# Reshaping an antibody Fv against a helix-turn-helix protein

The starting design is an antibody Fv that sits across two helices and the connecting loop of its target, a DNA-binding helix-turn-helix protein from Bacillota. All structures and binding changes here are computed predictions, not measurements.

Target: MEKFQVCNSVSVIRKERGYTQLKLAKLADFSQQYISNIERGVLIPSIAKAIKLAEVLGVCHGELFFKCEIKD

Starting design: VH: QVQLVQSGAEVKKPGASVKVSCKASGYSFNNRWFNWVRQAPGQGLEWMGDIYPGKGYTQYDKKFQGRVTMTRDTSISTAYMELSRLRSDDTAVYYCARLYYGGRRGSTEEVWGQGTTVTVSS VL: DIQMTQSPSFLSASVGDRVTITCRASQGFDNIFAWYQQKPEKAPKRLIYADNILESGVPSRFSGSGSGTEFTLTISSLQPEDFATYYCQQTSDDAWTFGQGTKLEIK

Predicted structure:
Amino acid sequence: MEKFQVCNSVSVIRKERGYTQLKLAKLADFSQQYISNIERGVLIPSIAKAIKLAEVLGVCHGELFFKCEIKD
Amino acid sequence: QVQLVQSGAEVKKPGASVKVSCKASGYSFNNRWFNWVRQAPGQGLEWMGDIYPGKGYTQYDKKFQGRVTMTRDTSISTAYMELSRLRSDDTAVYYCARLYYGGRRGSTEEVWGQGTTVTVSS
Amino acid sequence: DIQMTQSPSFLSASVGDRVTITCRASQGFDNIFAWYQQKPEKAPKRLIYADNILESGVPSRFSGSGSGTEFTLTISSLQPEDFATYYCQQTSDDAWTFGQGTKLEIK
């Protein structure tokens, strides 16, 4: 079974829109802490929540969340 | 064409309130943050707060917390900013503006209203 | 509260000069910066957003750079139409803060 990590570009993309974590959280109906946890990689959202966040940011969810390699 | 058209100039006495309107056209009003920014004569720009019309979310700068109320009427695509307990140093030009933008390609959605002069004097 | 210090407050330069304007936020993690130009009797116009992204239609002689709490606007070759007041703007909390402005005059 191949191991991988899910990485994200939430911080980069939201900053391109001028959104603080709080502004993004309000638009997506999430908490600011939930956004922070996603950005830091502490939390991987469900596919439904990932799609919602991508819609708020105006990108495809695959551009927002993607496979990256695990470093030993 | 996207436009923001503001209500006309106001002259007020100290202690009164003023309510400035900003009518949006040419885009979906509900889906964009509106900002209110003021500029006193000879001074710099000062952010007052914003509103997201679709959900009514507001955020105010600390300086204005308790004196400012930002509202909207989505049926006529109009945002409002009301400032109470006016003082002489509230004399300024008040702008509404759409300053956040969407889209990955960096397209601008920056739009400013023409400004509303509010004069507070005895 | 985040306070913005913009320097210089006043700048006199010649056409063709390279000019820089600096903004420093008093604190902040996750700052997002923008730069605005304002000419007399006109609303401001955004030049740079998200730290270093040039607005559509803004000449390439304008650029933004910086990290952390210090950001700069550079005009690589000053033109007569660049005579204006420049404001930086940042957000790192749920509030926006404008710098006090830099008035750029042509010698």
């Amino acid at each position: 079974m191949e191991k991988f990590q899910v990485c994200n570009s939430v911080s980069v993309i939201r900053k391109e829109r001028g959104y603080t974590q709080l502004k993004l959280a309000k638009l997506a109906d999430f908490s600011q802490q939930y956004i922070s946890n996603i950005e830091r990689g502490v939390l991987i959202p469900s596919i439904a929540k990932a799609i919602k966040l991508a819609e708020v940011l105006g990108v495809c969810h695959g551009e927002l969340f993607f496979k990256c390699e695990i470093k030993d | 064409q996207v436009q923001l058209v503001q209500s006309g100039a106001e002259v007020k006495k100290p202690g009164a309130s003023v309510k400035v309107s900003c009518k949006a056209s040419g885009y979906s009003f509900n889906n964009r943050w509106f900002n209110w920014v003021r500029q006193a004569p000879g001074q710099g720009l000062e952010w007052m707060g914003d509103i997201y019309p679709g959900k009514g979310y507001t955020q105010y700068d600390k300086k204005f917390q308790g004196r400012v109320t930002m509202t909207r009427d989505t049926s006529i695509s109009t945002a409002y900013m009301e400032l109470s307990r006016l003082r002489s140093d509230d004399t300024a030009v008040y702008y509404c503006a759409r300053l956040y933008y969407g889209g990955r390609r960096g397209s601008t959605e920056e739009v400013w209203g023409q400004g509303t002069t509010v004069t507070v004097s005895s | 509260d985040i306070q913005m210090t913009q320097s210089p407050s006043f700048l006199s330069a010649s056409v063709g000069d390279r000019v820089t304007i600096t903004c420093r936020a008093s604190q902040g993690f996750d700052n997002i910066f923008a730069w605005y130009q304002q000419k007399p009797e006109k609303a401001p116009k955004r030049l740079i957003y998200a730290d270093n992204i040039l607005e559509s239609g803004v000449p390439s002689r304008f650029s933004g750079s910086g990290s952390g709490t210090e950001f700069t606007l550079t005009i690589s070759s000053l033109q007569p139409e660049d005579f204006a007041t420049y404001y930086c703007q940042q957000t790192s909390d749920d509030a926006w803060t404008f710098g006090q402005g830099t008035k750029l005059e042509i010698k």

Binder residues are marked H: (heavy) or L: (light) and numbered sequentially along each chain. Target residues have no prefix.

The heavy chain meets the helix bearing Lys23, Lys26 and Leu27, where H:Asp50 pairs with Lys23. The light chain reaches from Arg14 across the Gly18–Thr20 loop to Lys26. Each mutant is compared with the template, the best design so far.

## L:D93I and L:D94L

Hydrophobic residues replace L:Asp93, which grazes Thr20, and L:Asp94, which rests on Leu22 and pairs with Lys26. The modelled interaction gets weaker. No reliable pose emerges, so neither substitution can be singled out.

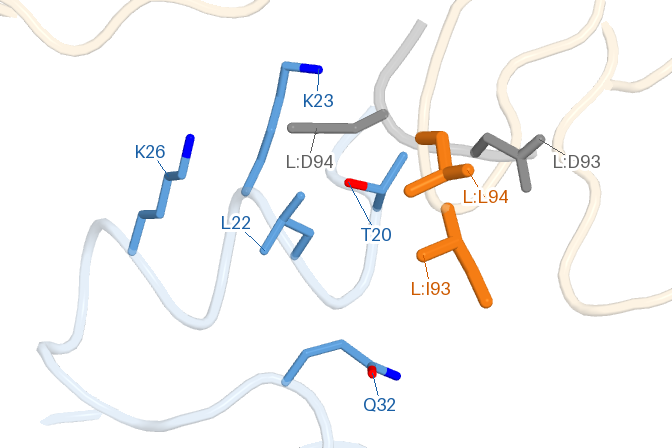
L:D93I and L:D94L near Thr20, Leu22 and Lys26, with old side chains gray, new ones orange and target residues blue. Dashes in these pictures mark polar contacts in a single prediction; the text goes by what most predictions agree on, which may be fewer bonds.

## L:D94Y

Here only L:Asp94, the partner of Leu22 and Lys26, changes. The modelled interaction holds about level, and the template stays. Tyrosine finds no lasting contact, suggesting that the Lys26 salt bridge is dispensable here.

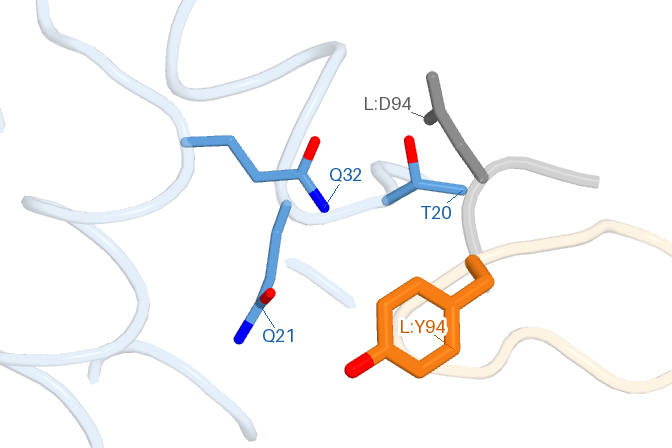
L:D94Y near Thr20, Gln21 and Gln32, with the old binder laid onto the new pose.

## H:W33L and L:I53K

H:Trp33, lying against Lys23, becomes leucine, while L:Ile53, brushing Glu16, becomes lysine. The pair strengthens the modelled interaction, and this mutant becomes the template.

H:Leu33 nestles among Tyr19, Lys23 and Leu27, and L:Lys53 forms a salt bridge with Glu16. Nearby, H:Tyr57 shifts from Lys26 to Asp29. Better hydrophobic fit, charge pairing or both could explain the gain.

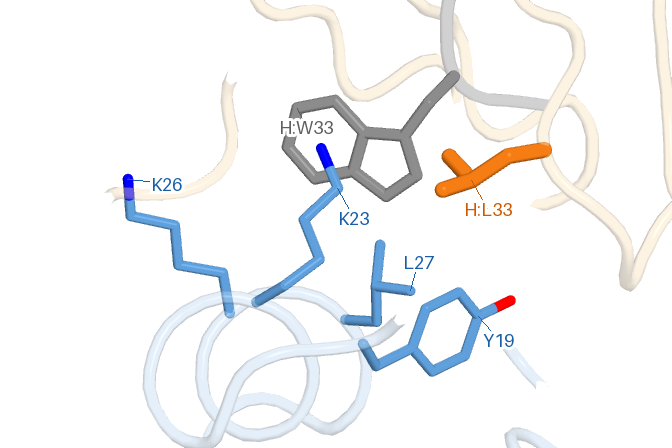
H:W33L beside Tyr19, Lys23, Lys26 and Leu27.

## L:I32L

L:Ile32, which covers Lys15 and the Gly18–Thr20 loop, is exchanged for its isomer. The modelled interaction weakens. Leucine loses Thr20 while keeping the other contacts, so the loop may prefer isoleucine's branching close to the backbone.

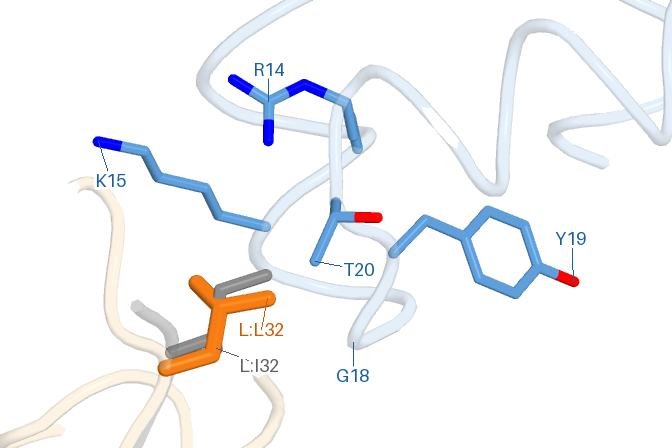
L:I32L beside Lys15, Gly18, Tyr19 and Thr20.

## H:Y57H

Histidine replaces H:Tyr57, which leans on Asp29 and hydrogen-bonds to it. Little changes in the modelled interaction, and the template keeps tyrosine. Histidine only skims Lys26, Leu27 and Asp29, so that hydrogen bond appears inessential.

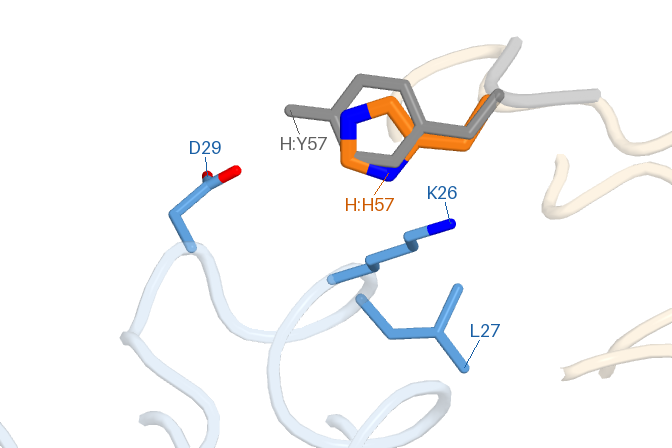
H:Y57H near Lys26, Leu27 and Asp29.

## L:T91V

L:Thr91, in light contact with Gly18 and Thr20, becomes the similarly shaped valine. The modelled interaction is about as strong as before, and threonine stays. Valine makes the same glancing contacts, implying that the hydroxyl contributes little.

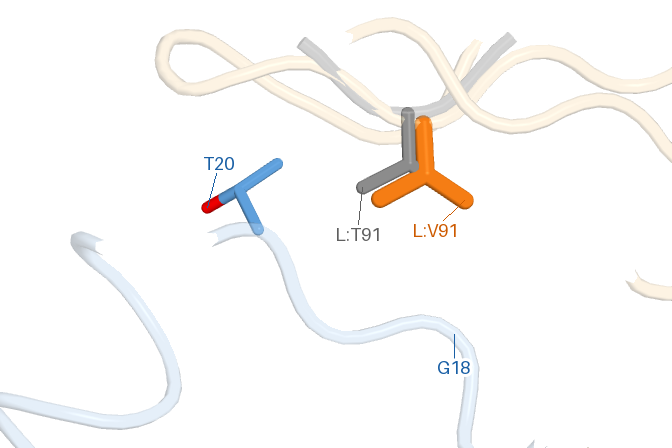
L:T91V beside Gly18 and Thr20.

## L:D93L

Leucine takes the place of L:Asp93, which hardly reaches Thr20. The modelled interaction gets stronger, and the substitution is carried forward. L:Leu93 hydrogen-bonds to Thr20 through its backbone and lies against Leu22. Removing the charge may let this loop settle onto the target.

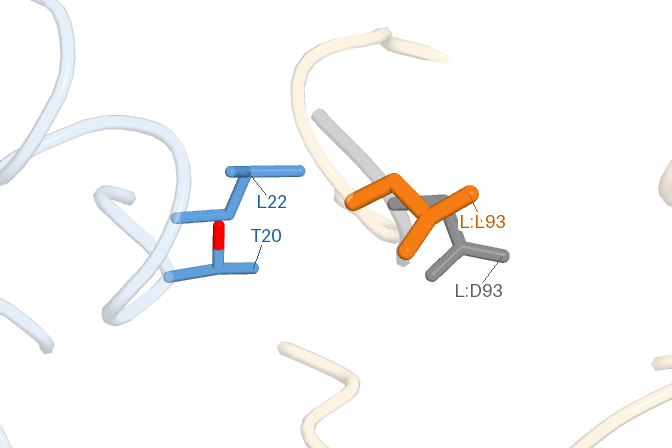
L:D93L beside Thr20 and Leu22.

## L:I32K and L:L93V

Lysine replaces L:Ile32 over the target loop, and valine replaces L:Leu93 against Thr20 and Leu22. The result is a far weaker modelled interaction, with no dependable pose. Burying a positive charge near Lys15 could be costly, though valine may contribute.

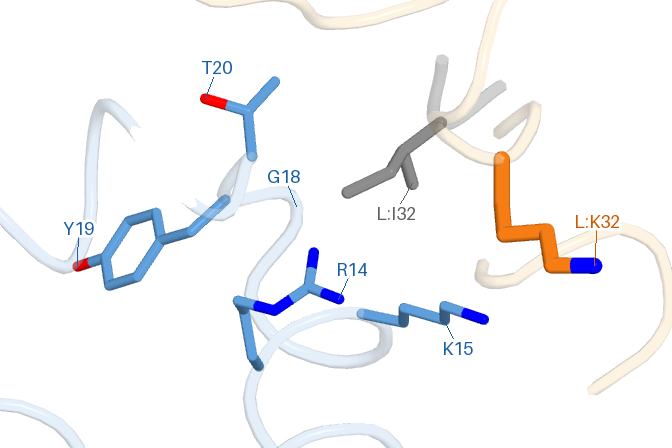
L:I32K near Arg14, Lys15 and the Gly18–Thr20 loop.

## H:Y57F and H:T108P

H:Tyr57, hydrogen-bonded to Asp29, loses its hydroxyl, and H:Thr108, grazing Arg17, becomes proline. Together they weaken the modelled interaction. Phenylalanine only brushes Lys26 and Leu27, proline skims Glu16, and the H:Lys55–Asp29 salt bridge disappears. Losing hold of Asp29 or stiffening CDR-H3 might be responsible.

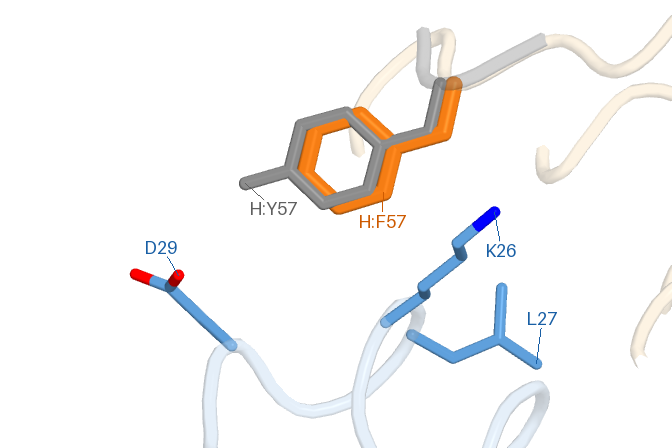
H:Y57F near Lys26, Leu27 and Asp29.

## H:G103A

This mutant adds a methyl group to H:Gly103, which just reaches Glu63. The modelled interaction comes out weaker. Alanine has no stable contact, although L:Thr91 gains a hydrogen bond to the Gly18 backbone. The contacts explain little, but CDR-H3 may need glycine's flexibility.

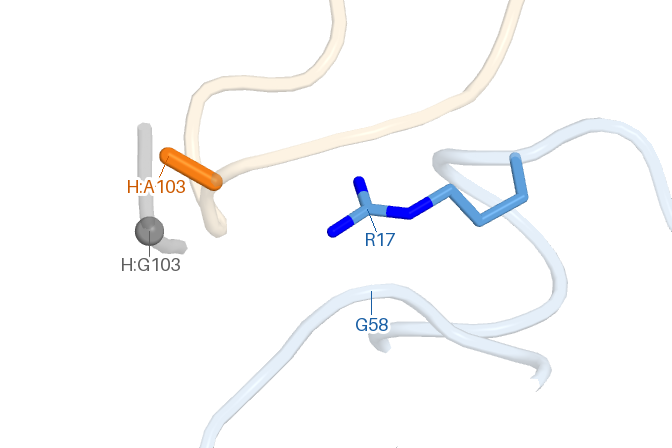
H:G103A with Arg17 and Gly58.

## H:L33T and L:D30M

Threonine replaces H:Leu33 among Tyr19, Lys23 and Leu27. Methionine replaces L:Asp30, which pairs with Arg14, touches Thr20 and hydrogen-bonds to the Gln21 backbone. The modelled interaction weakens sharply.

Threonine scarcely reaches leucine's partners, methionine holds nothing steadily, and L:Leu93 cedes Thr20 and Leu22 to L:Asp94. Lost packing and lost polar anchoring are both plausible causes.

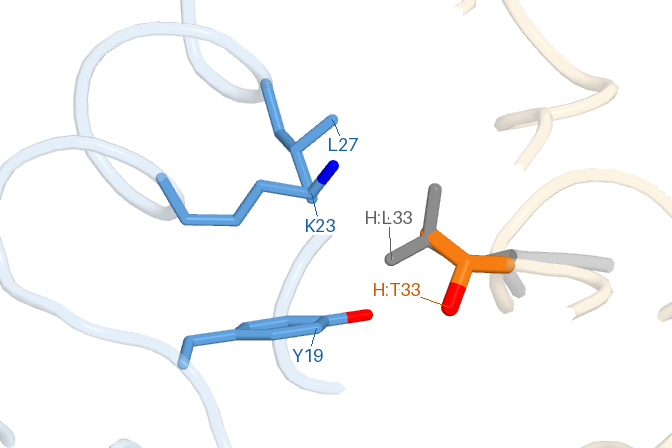
H:L33T beside Tyr19, Lys23 and Leu27.

## H:Y57D and L:K53I

H:Tyr57, against Asp29, becomes aspartate, and L:Lys53, paired with Glu16, reverts to isoleucine. The modelled interaction gets much weaker. Aspartate makes no lasting contact, while isoleucine touches Glu16 and H:Arg105 takes over the salt bridge. Repulsion from Asp29, loss of the lysine or both may be at work.

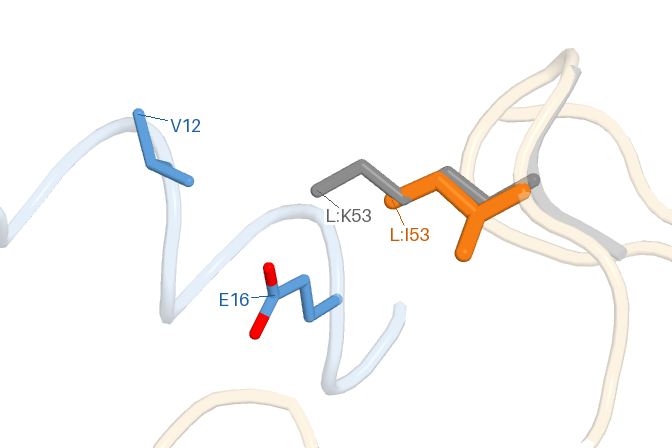
L:K53I near Val12 and Glu16.

## H:K55E and L:D30L

Glutamate replaces H:Lys55, which pairs with Asp29 but lies near Lys52, and leucine replaces L:Asp30, the partner of Arg14. A far weaker modelled interaction follows. The pose is too uncertain to read, but removing complementary charges from both chains is a likely cause.

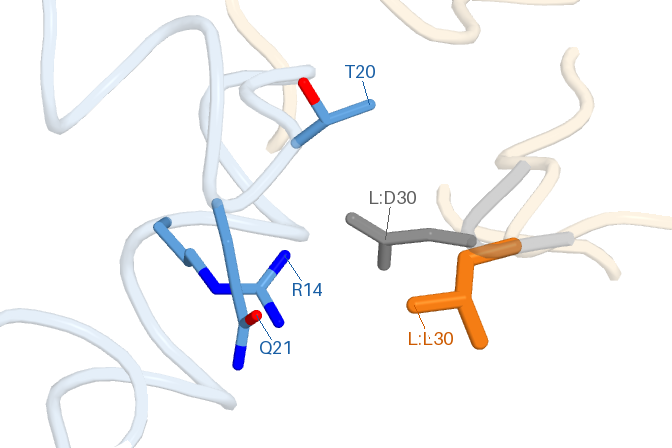
L:D30L near Arg14, Thr20 and Gln21, with the mutant laid onto the template's pose.

## H:E109K and L:L93G

H:Glu109, which has no regular target contact, reverses charge, and L:Leu93, against Thr20 and Leu22, loses its side chain. The modelled interaction grows stronger, and both substitutions enter the template.

H:Lys109 also lacks a steady contact, while glycine gives up Leu22 but keeps the backbone bond to Thr20. These contacts do not explain the gain, which might reflect loop freedom or longer-range electrostatics.

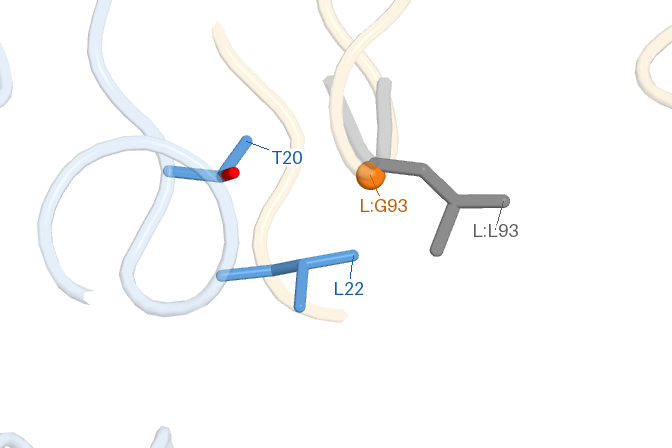
L:L93G beside Thr20 and Leu22.

## H:Y52F and L:G93L

H:Tyr52, resting on Leu27, becomes phenylalanine, and L:Gly93, bonded to Thr20, returns to leucine. This weakens the modelled interaction. Both contacts survive and leucine regains Leu22, leaving the cause unclear. Either glycine or the tyrosine hydroxyl may help indirectly.

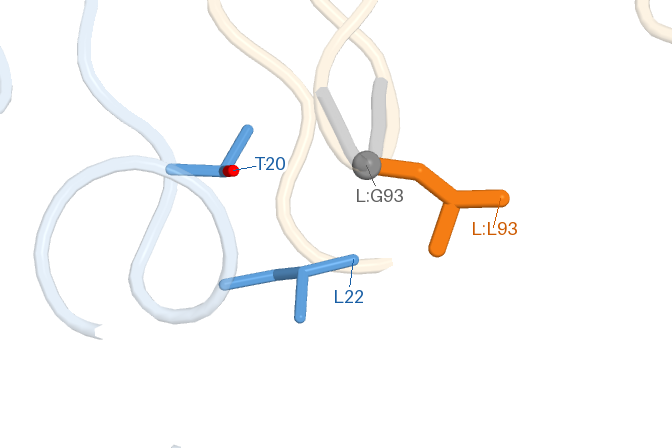
L:G93L beside Thr20 and Leu22.

## H:Y101W and L:I32W

Tryptophan replaces both H:Tyr101, which hydrogen-bonds to Arg17 and touches Gly58, and L:Ile32 on the target loop. The modelled interaction becomes far weaker, and no trustworthy pose remains. One or both sites probably lack room for the larger ring.

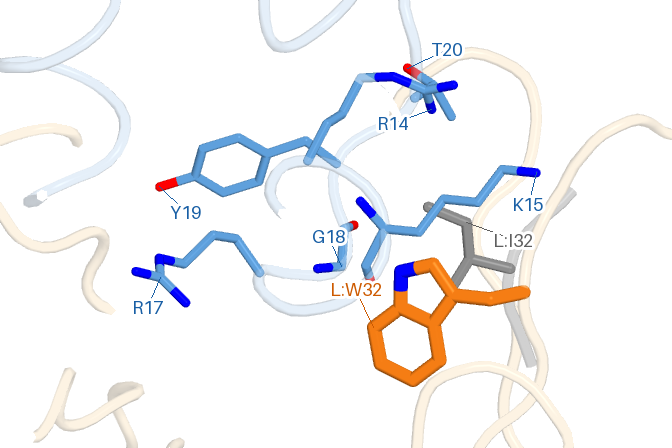
L:I32W near Lys15, Arg17 and the Gly18–Thr20 loop.

## L:I32L on the current template

L:Ile32, still covering Lys15 and the loop, again becomes leucine. This time the modelled interaction weakens greatly. Leucine reaches the same residues, including Thr20, so losing that contact cannot explain both results. A finer shape preference seems more likely.

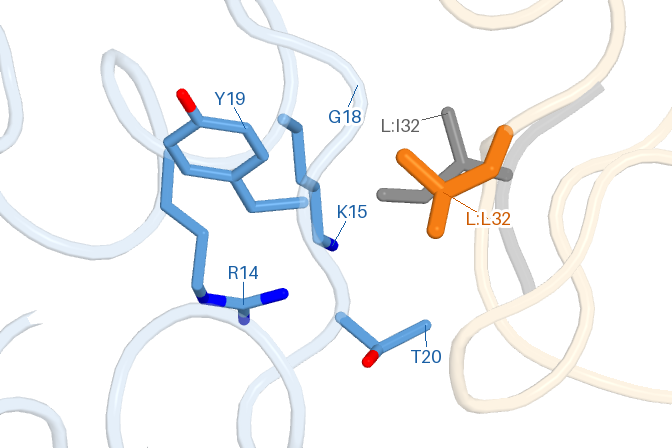
L:I32L beside Lys15, Gly18, Tyr19 and Thr20.

## H:Y57F and L:G93D

H:Tyr57, bonded to Asp29, becomes phenylalanine, and L:Gly93, bonded to Thr20, becomes aspartate. The mutant's modelled interaction is weaker. Both hydrogen bonds give way to glancing contacts, and H:Lys55 again loses Asp29. Either substitution could account for the decline.

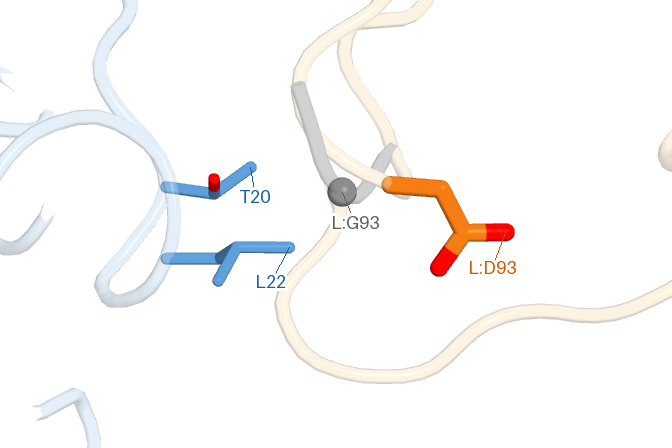
L:G93D beside Thr20 and Leu22.

## The final design

The best design carries H:W33L, H:E109K, L:I53K and L:D93G. Its modelled interaction is far stronger than the starting design's, and its interface is confidently predicted.

Final design: VH: QVQLVQSGAEVKKPGASVKVSCKASGYSFNNRLFNWVRQAPGQGLEWMGDIYPGKGYTQYDKKFQGRVTMTRDTSISTAYMELSRLRSDDTAVYYCARLYYGGRRGSTKEVWGQGTTVTVSS VL: DIQMTQSPSFLSASVGDRVTITCRASQGFDNIFAWYQQKPEKAPKRLIYADNKLESGVPSRFSGSGSGTEFTLTISSLQPEDFATYYCQQTSGDAWTFGQGTKLEIK

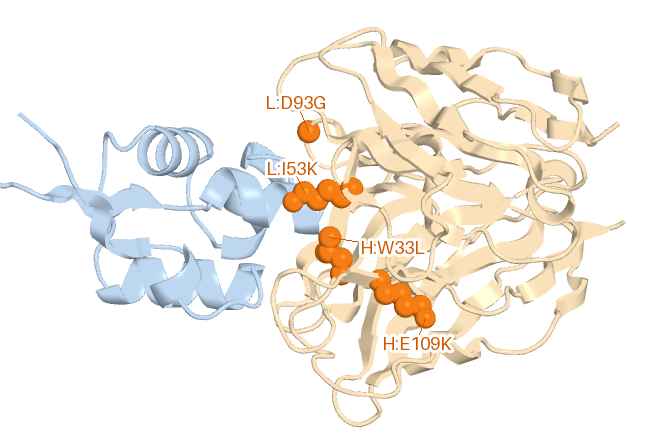
The final complex, with the target pale blue, the binder pale orange and side chains that differ from the start as orange spheres.

## What this target wants from a binder

The predictions favor a close fit over the Gly18–Thr20 loop. The clearest evidence supports isoleucine at L:32 and, at L:93, leucine or glycine with a backbone hydrogen bond to Thr20. Glycine is also preferred over alanine at H:103.

Around that center, the favored designs match the target's charges: L:Asp30 with Arg14, L:Lys53 with Glu16, H:Asp50 with Lys23 and H:Lys55 with Asp29. H:Leu33 supplies hydrophobic packing, while H:Tyr52, H:Tyr57 and H:Tyr101 meet Leu27, Asp29 and Arg17, respectively. These preferences, like that for H:Lys109, rest on paired substitutions or contacts alone, so their individual weights are uncertain.

The predictions tolerate histidine at H:57, valine at L:91 and tyrosine at L:94. They argue against reshaping L:32, even conservatively, and more tentatively against stripping the charges at L:30, L:53 and H:55, putting a small polar residue at H:33, or placing an acid beside Asp29.